Client: The target is a restriction endonuclease type IV Mrr domain-containing protein from unclassified Thermoplasmatales: MYPFYQESELINPVSEYFKDKGYKVRYEIRIGFCRADIVAFKDEKTTAVELKLRDWKKAIVQAKNYQLGTNYVYIAIPLSRVYNFLRKAEHYIKNEGIGLLIINEKTLKVNKYINAKHSKKQIGNISFDAVNKKMFKPSKYKFL

The starting nanobody, numbered sequentially along its chain: EVQLVESGGGLVQAGGSLRLSCVASGINVDDSNLAWYRQPPGNERDWVATILVDLIRYADSVKGRFTVSRDNAKNTLYLQMNSLEPEDTATYYCWDNDNDIWGQGTLVTVSS

Modelled complex:
């Protein structure tokens, strides 16, 4: 119940946050050498999201990789864990232009806490059309 | 539609206190990511404080002097400003980060 026990529990709240803002979302999308948990598309704008409960260093490495292939990158953290994350990682993610989403475990509301900056190191932009060719089935840790 | 309306600004002497209000509609202040910013004359907007549920943060320049609070029944965010200094003179804005909505601002002038 509280707190979240698995990263897959963050998928639906974050997906609904983007859908409510007019984005289309796709799951487990390869960008470089990692798979982004969620990529949100609106017009030509692309946003990758890494869902994380712990291990802020790994989260940053993955997020930096997604900046090669999307305009914006966020890390999403539960509210109950955000103080520890900020204490260790806030300076790093701000310097890298990585944003932060916070999920309230009780209400499932998602808030944008740190704005992502447009990536300066993009070498491409993931295509909605190419991703949309597939029937989208979530991985083993989410239901849709 | 989201709207934010600030009030409570005015002229106050150094050392004095003032409470600003931000009345919200279209959102609930109890679970929104809201912030106070201020814009000194001729300068850019500076972050003052942020509140999201029980996560409250302040700029170093205002810690210990300013306090953010809210009244959920009135859907209102407050900024209590104590020990005011002339450097606190600015137009103060309420901001909804998720929707990127600003209020119109309320002017605070601190005289020496």
């Amino acid at each position: 119940m509280y707190p979240f026990y698995q990263e897959s529990e963050l998928i639906n709240p974050v997906s609904e946050y983007f859908k409510d803002k007019g984005y289309k979302v796709r799951y487990e999308i390869r960008i470089g050498f990692c798979r982004a948990d969620i990529v949100a598309f609106k017009d030509e704008k692309t946003t990758a999201v890494e869902l994380k409960l712990r291990d802020w260093k790994k989260a940053i490495v993955q997020a930096k990789n997604y900046q090669l292939g999307t305009n914006y990158v966020y890390i999403a953290i539960p509210l109950s864990r955000v103080y520890n994350f900020l204490r260790k990682a806030e300076h790093y993610i701000k310097n890298e232009g990585i944003g932060l989403l916070i999920i309230n475990e009780k209400t499932l509301k998602v808030n944008k806490y740190i704005n992502a900056k447009h990536s300066k190191k993009q070498i491409g932009n993931i295509s909605f059309d190419a991703v949309n060719k597939k029937m989208f089935k979530p991985s083993k840790y989410k239901f849709l | 539609e989201v709207q934010l309306v600030e009030s409570g600004g005015g002229l106050v002497q150094a050392g004095g206190s003032l409470r600003l209000s931000c009345v919200a509609s279209g959102i609930n202040v109890d679970d929104s990511n809201l912030a106070w910013y201020r814009q000194p004359p001729g300068n850019e907007r500076d972050w003052v404080a942020t509140i999201l549920v029980d996560l409250i943060r302040y700029a170093d320049s205002v810690k210990g002097r300013f306090t953010v609070s809210r009244d959920n029944a009135k859907n209102t965010l407050y900024l209590q400003m104590n020990s005011l200094e002339p450097e606190d003179t600015a137009t103060y804005y309420c901001w909804d980060n998720d929707n990127d909505i600003w209020g119109q601002g309320t002017l605070v002038t601190v005289s020496s």

Consultant: All structures and binding effects here are model predictions, with nothing measured.

Client: Trial 1 edits the binder's CDR2: V to S at position 53, I to F at 56, and R to K at 57. What do the old residues touch?

Consultant: V53 rests on target L79, and I56 grazes Y83. R57 forms a salt bridge with E90, lies near the like-charged K94, and both stacks against and hydrogen-bonds to Y113. The variant is a far poorer predicted binder than the reference, our best design so far. It has no reliable pose, and no single edit can be blamed.

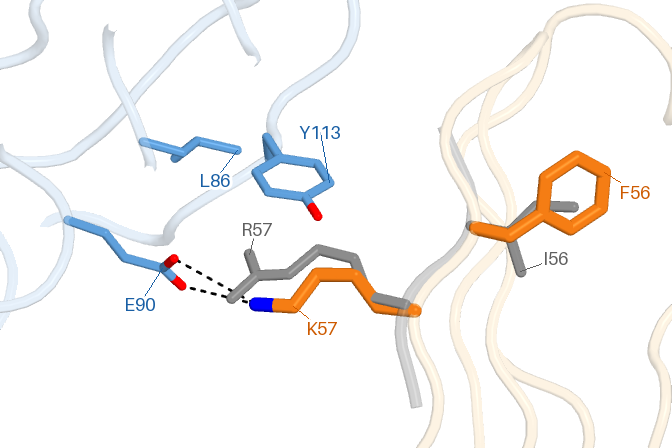
R to K at 57 and I to F at 56 near target E90 and Y113, with old side chains gray, new ones orange and target residues blue. Here and below, any dashes link polar atoms that lie close in one sampled model; the text follows the consensus of the predictions, so the two can differ.

Client: Trial 2 is L to R at position 52, where the leucine sits against target I102 and N111.

Consultant: This is predicted to impair binding greatly, leaving the pose uncertain. A long, charged side chain probably fits badly beside hydrophobic I102.

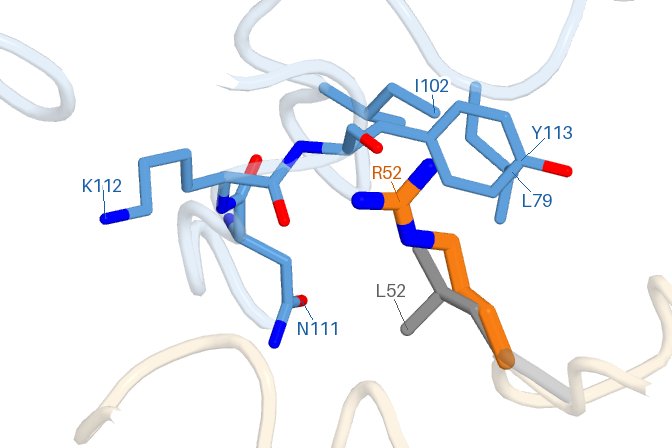
L to R at 52, overlaid on the earlier pose, near target I102 and N111.

Client: And trial 3, D to S at position 31 in CDR1?

Consultant: D31 lies against target K109 in a salt bridge, while its backbone hydrogen-bonds to K109 and N111. With serine, the design is much less likely to bind, by the model. No clear pose emerges; losing the negative charge is a plausible cause.

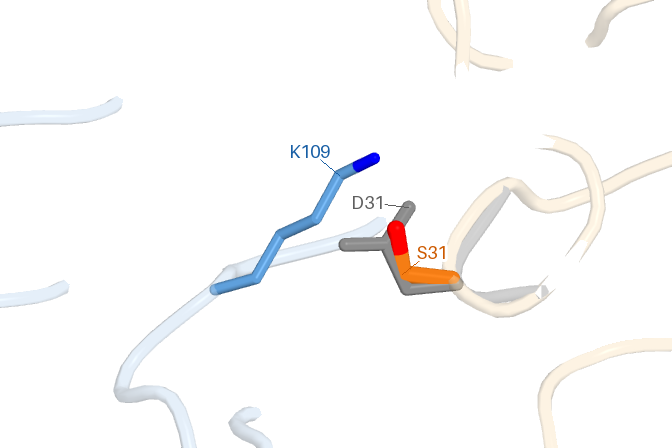
D to S at 31, overlaid on the earlier pose, beside target K109.

Client: Trial 4 makes only R to S at position 57, the residue contacting target E90 and Y113.

Consultant: It ranks far lower, without a settled pose. Serine is neutral and short, so it presumably gives up both the salt bridge and the packing.

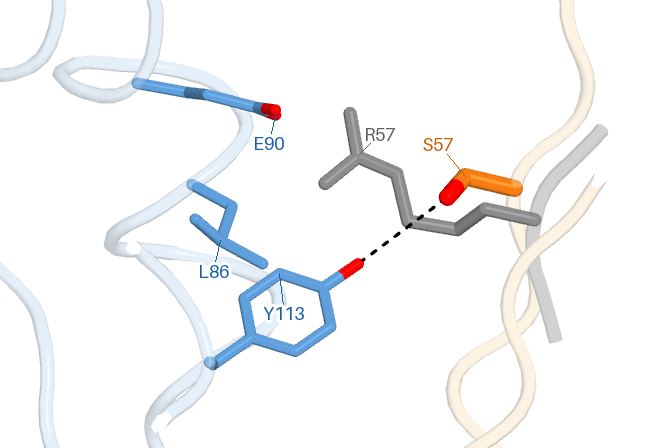
R to S at 57 near target L86, E90 and Y113.

Client: Trial 5 tries D to G at position 31, the partner of target K109.

Consultant: Glycine is predicted to weaken binding sharply, and the model cannot place the binder. Both glycine and serine keep the backbone's hydrogen-bonding groups, which suggests the acidic side chain matters.

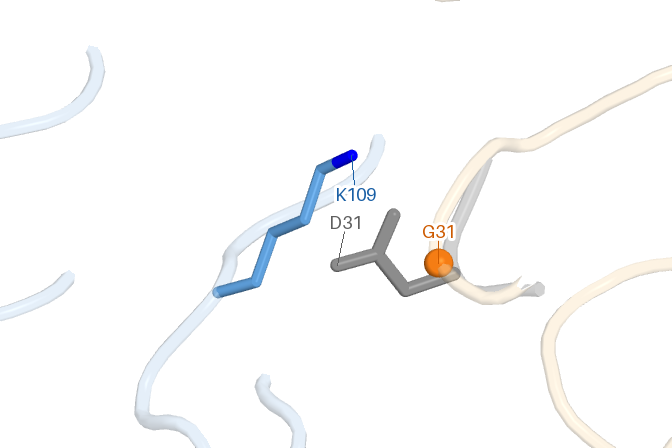
D to G at 31, overlaid on the earlier pose, beside target K109.

Client: What about trial 6, R to H at position 57, facing target E90 and Y113?

Consultant: It is a much poorer predicted binder, with an unresolved pose. Histidine is shorter than arginine and mostly uncharged at neutral pH, so it probably pairs poorly with E90.

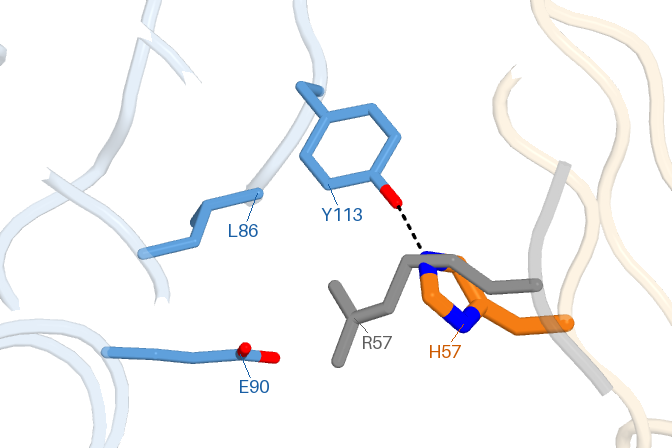
R to H at 57 near target L86, E90 and Y113.

Client: Trial 7 is L to D at position 55 in CDR2. The leucine nestles against target Y83 and Y113.

Consultant: The design ranks far lower and has no dependable pose. Burying a carboxylate between those rings would likely cost its hydration and sacrifice hydrophobic contact.

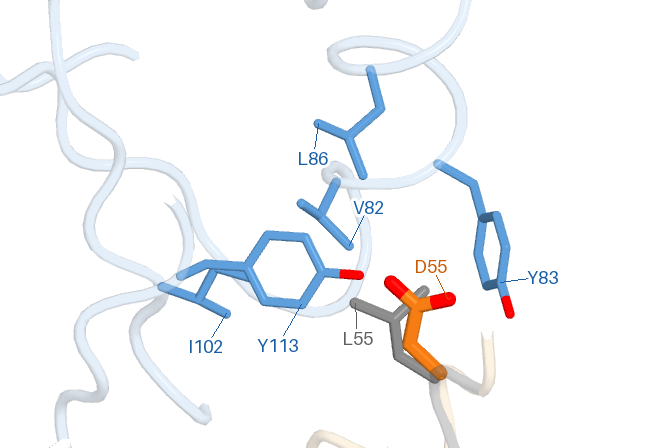
L to D at 55, overlaid on the earlier pose, near target Y83 and Y113.

Client: Trial 8 is N to Y at position 33 in CDR1. The asparagine touches target N111 and hydrogen-bonds to the K112 backbone.

Consultant: This is predicted to improve binding and becomes the reference. Y33 trades those contacts for packing against target Y113. Elsewhere, binder S32 gains a hydrogen bond to K109, D98 a salt bridge to K109, and the L55 backbone a hydrogen bond to Y83. The aromatic contact may help seat the loops.

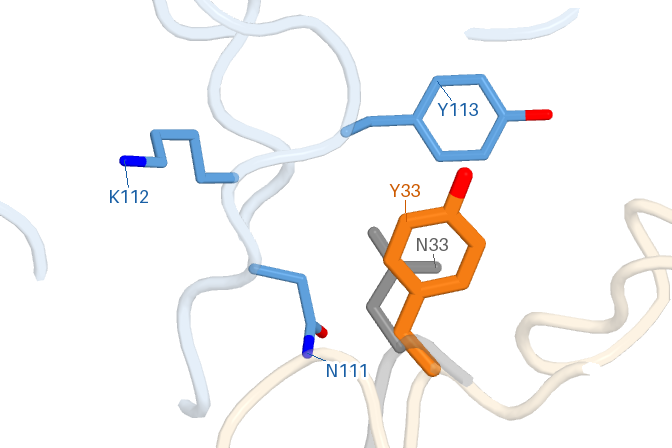
N to Y at 33 near target N111, K112 and Y113.

Client: Trial 9 combines D to H at position 31, L to E at 52, and R to Y at 57.

Consultant: In this reference, D31 pairs with target K109, L52 touches N111 and Y113, and R57 pairs with E90. The combination is far less likely to bind, by the model, and its pose is uncertain. Removing the salt bridges or putting charge at 52 could each contribute.

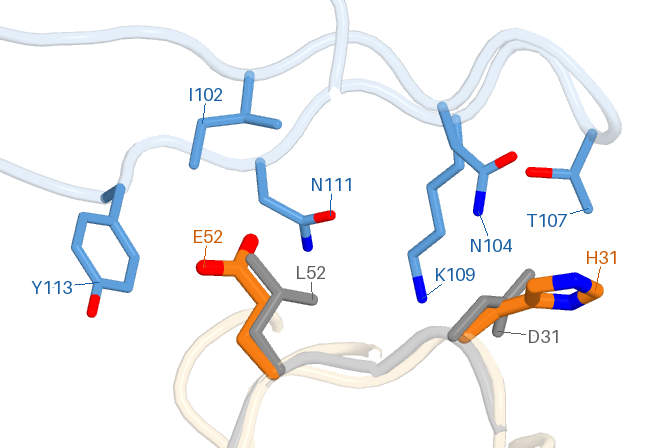
L to E at 52 and D to H at 31, overlaid on the earlier pose, near target K109, N111 and Y113.

Client: Trial 10 has D to H at position 31, L to S at 52, and V to K at 53. The old residues meet target K109, the N111 and Y113 pair, and L79, respectively.

Consultant: Together they are predicted to impair binding severely, with no convincing pose. An acid and two hydrophobic side chains go at once, so their effects cannot be separated.

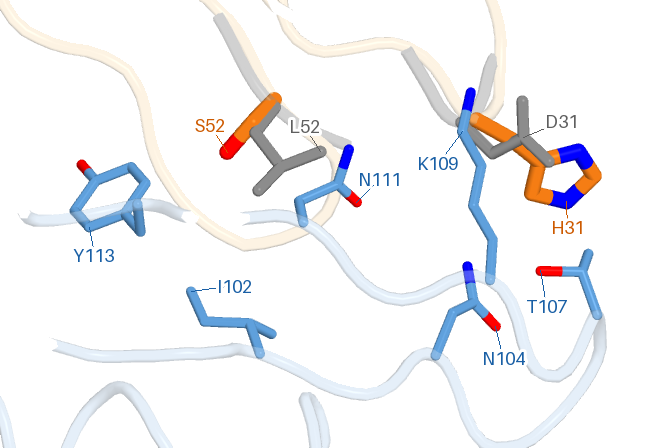
D to H at 31 and L to S at 52, overlaid on the earlier pose, near target K109, N111 and Y113.

Client: Trial 11 is L to F at position 55. The leucine contacts target Y83, L86 and Y113, and its backbone hydrogen-bonds to Y83.

Consultant: It ranks far lower, lacking a trustworthy pose. The contacts don't explain why, since phenylalanine is hydrophobic too; perhaps the ring is hard to accommodate in this reference.

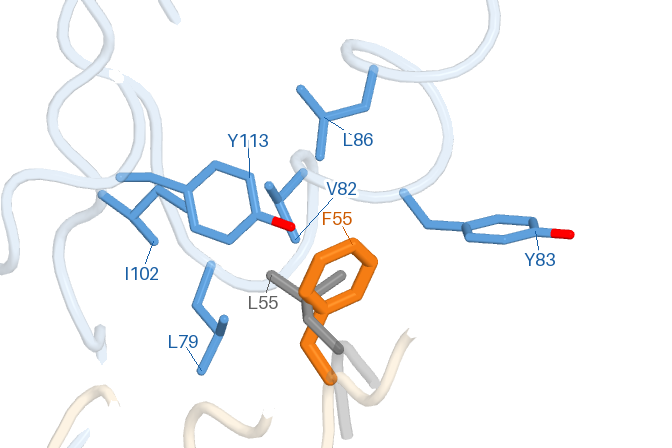
L to F at 55 near target V82, Y83, L86 and Y113.

Client: Trial 12 makes N to T at position 28, D to S at 31, and Y to N at 33.

Consultant: Binder N28 has no lasting target contact, D31 pairs with K109, and Y33 leans on Y113. The result is a far poorer predicted binder with no clear pose. That fits the earlier results at 31 and 33, but says little about 28.

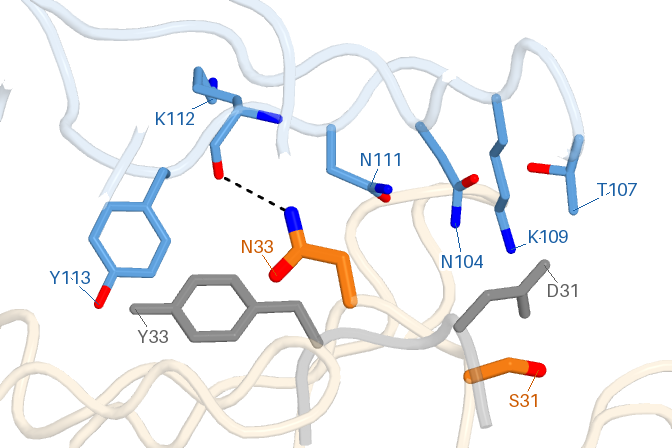
Y to N at 33 and D to S at 31 near target K109, N111 and Y113.

Client: Trial 13 is D to Q at position 31, Y to L at 33, and D to S at 98 in CDR3.

Consultant: Both aspartates form salt bridges with target K109, D98 also hydrogen-bonds to N111, and Y33 touches Y113. The set is predicted to weaken binding greatly, and the pose is unsettled. Stripping both acids from K109 may contribute, though no edit is isolated.

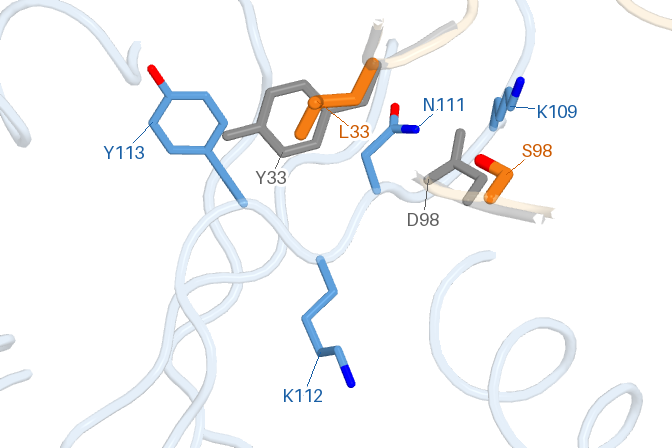
D to S at 98 and Y to L at 33, overlaid on the earlier pose, near target K109, N111 and Y113.

Client: Trial 14 is L to I at position 52, against target N111 and Y113.

Consultant: The design is much less likely to bind, by the model, and has no reliable pose. Isoleucine is just as hydrophobic but branches nearer the backbone, so shape appears to matter here.

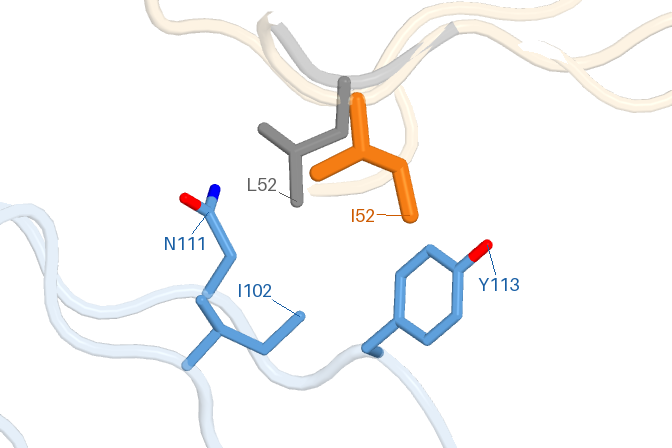
L to I at 52, overlaid on the earlier pose, near target I102, N111 and Y113.

Client: Trial 15 combines T to D at position 50, L to F at 55, and D to E at 100.

Consultant: Binder T50 in CDR2 and D100 in CDR3 make no persistent target contact here, while L55 meets Y83, L86 and Y113. This ranks far higher and becomes the reference. F55 keeps that packing and adds V82, though the backbone bond to Y83 goes. D50 brushes Y113, and E100 forms a salt bridge with K112. Binder L52 gains contact with L79, the backbones of D31 and Y33 bond to N111, and D98 leaves K109 and N111.

Phenylalanine alone ranked far lower, so it seems to need one or both accompanying edits, perhaps to adjust how the binder sits.

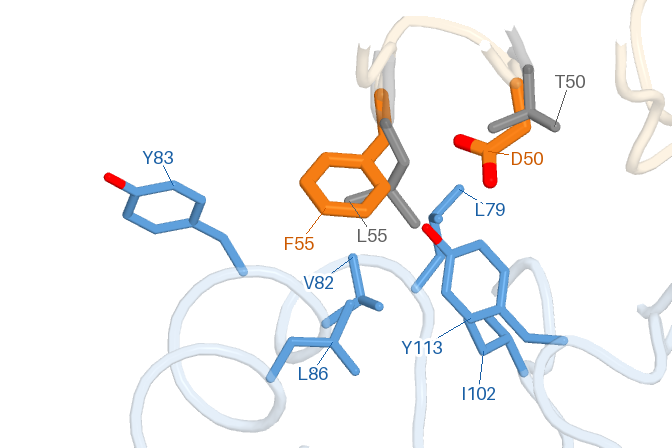
L to F at 55 and T to D at 50 near target V82, Y83, L86 and Y113.

Client: Trial 16 is D to E at position 98. What does the aspartate touch now?

Consultant: It touches and hydrogen-bonds to target Y17, forms a salt bridge and a backbone hydrogen bond with K21, and bonds to the K112 backbone. The edit is predicted to strengthen binding and is kept. E98 retains all but the backbone bond to K21, while binder D31 gains a backbone bond to K109. The extra length may ease the fit, though the contacts hardly settle it.

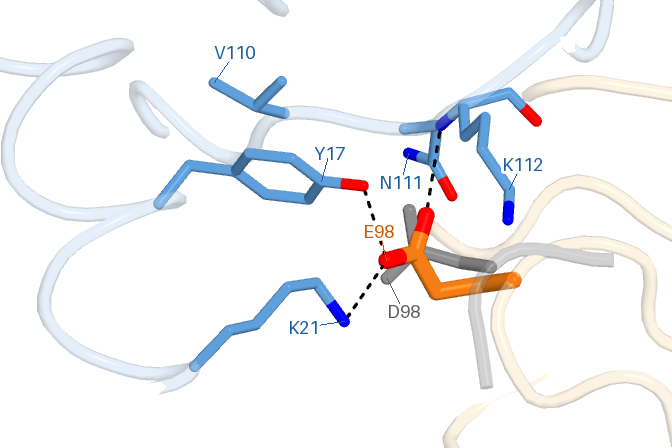
D to E at 98 near target Y17, K21 and K112.

Client: Which design is best overall?

Consultant: That one, carrying Y33, D50, F55, E98 and E100. It ranks far higher than the start, with a confidently predicted interface: EVQLVESGGGLVQAGGSLRLSCVASGINVDDSYLAWYRQPPGNERDWVADILVDFIRYADSVKGRFTVSRDNAKNTLYLQMNSLEPEDTATYYCWDNENEIWGQGTLVTVSS

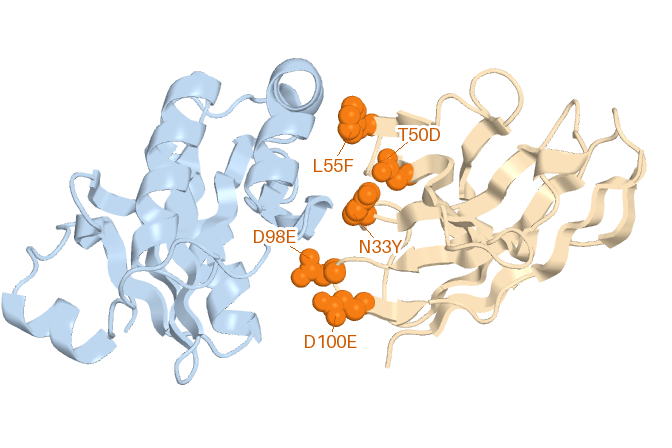
The final complex, target pale blue and binder pale orange, with side chains that differ from the start as orange spheres.

Client: What does this target want from a binder?

Consultant: The predictions favor acids facing its lysines: binder D31 at K109, E98 at K21 and E100 at K112. They also favor R57 reaching target E90 and Y113, and hydrogen bonds along the strand from K109 to K112. For packing, they favor binder Y33 on Y113, L52 against L79, I102 and N111, and a hydrophobic residue at 55 among V82, Y83, L86 and Y113. Phenylalanine there is favored only alongside D50, which hydrogen-bonds to Y113 in the final design, and E100.

They argue against removing the acid at 31, replacing R57, putting an acid at 55, or exchanging L52, even for isoleucine.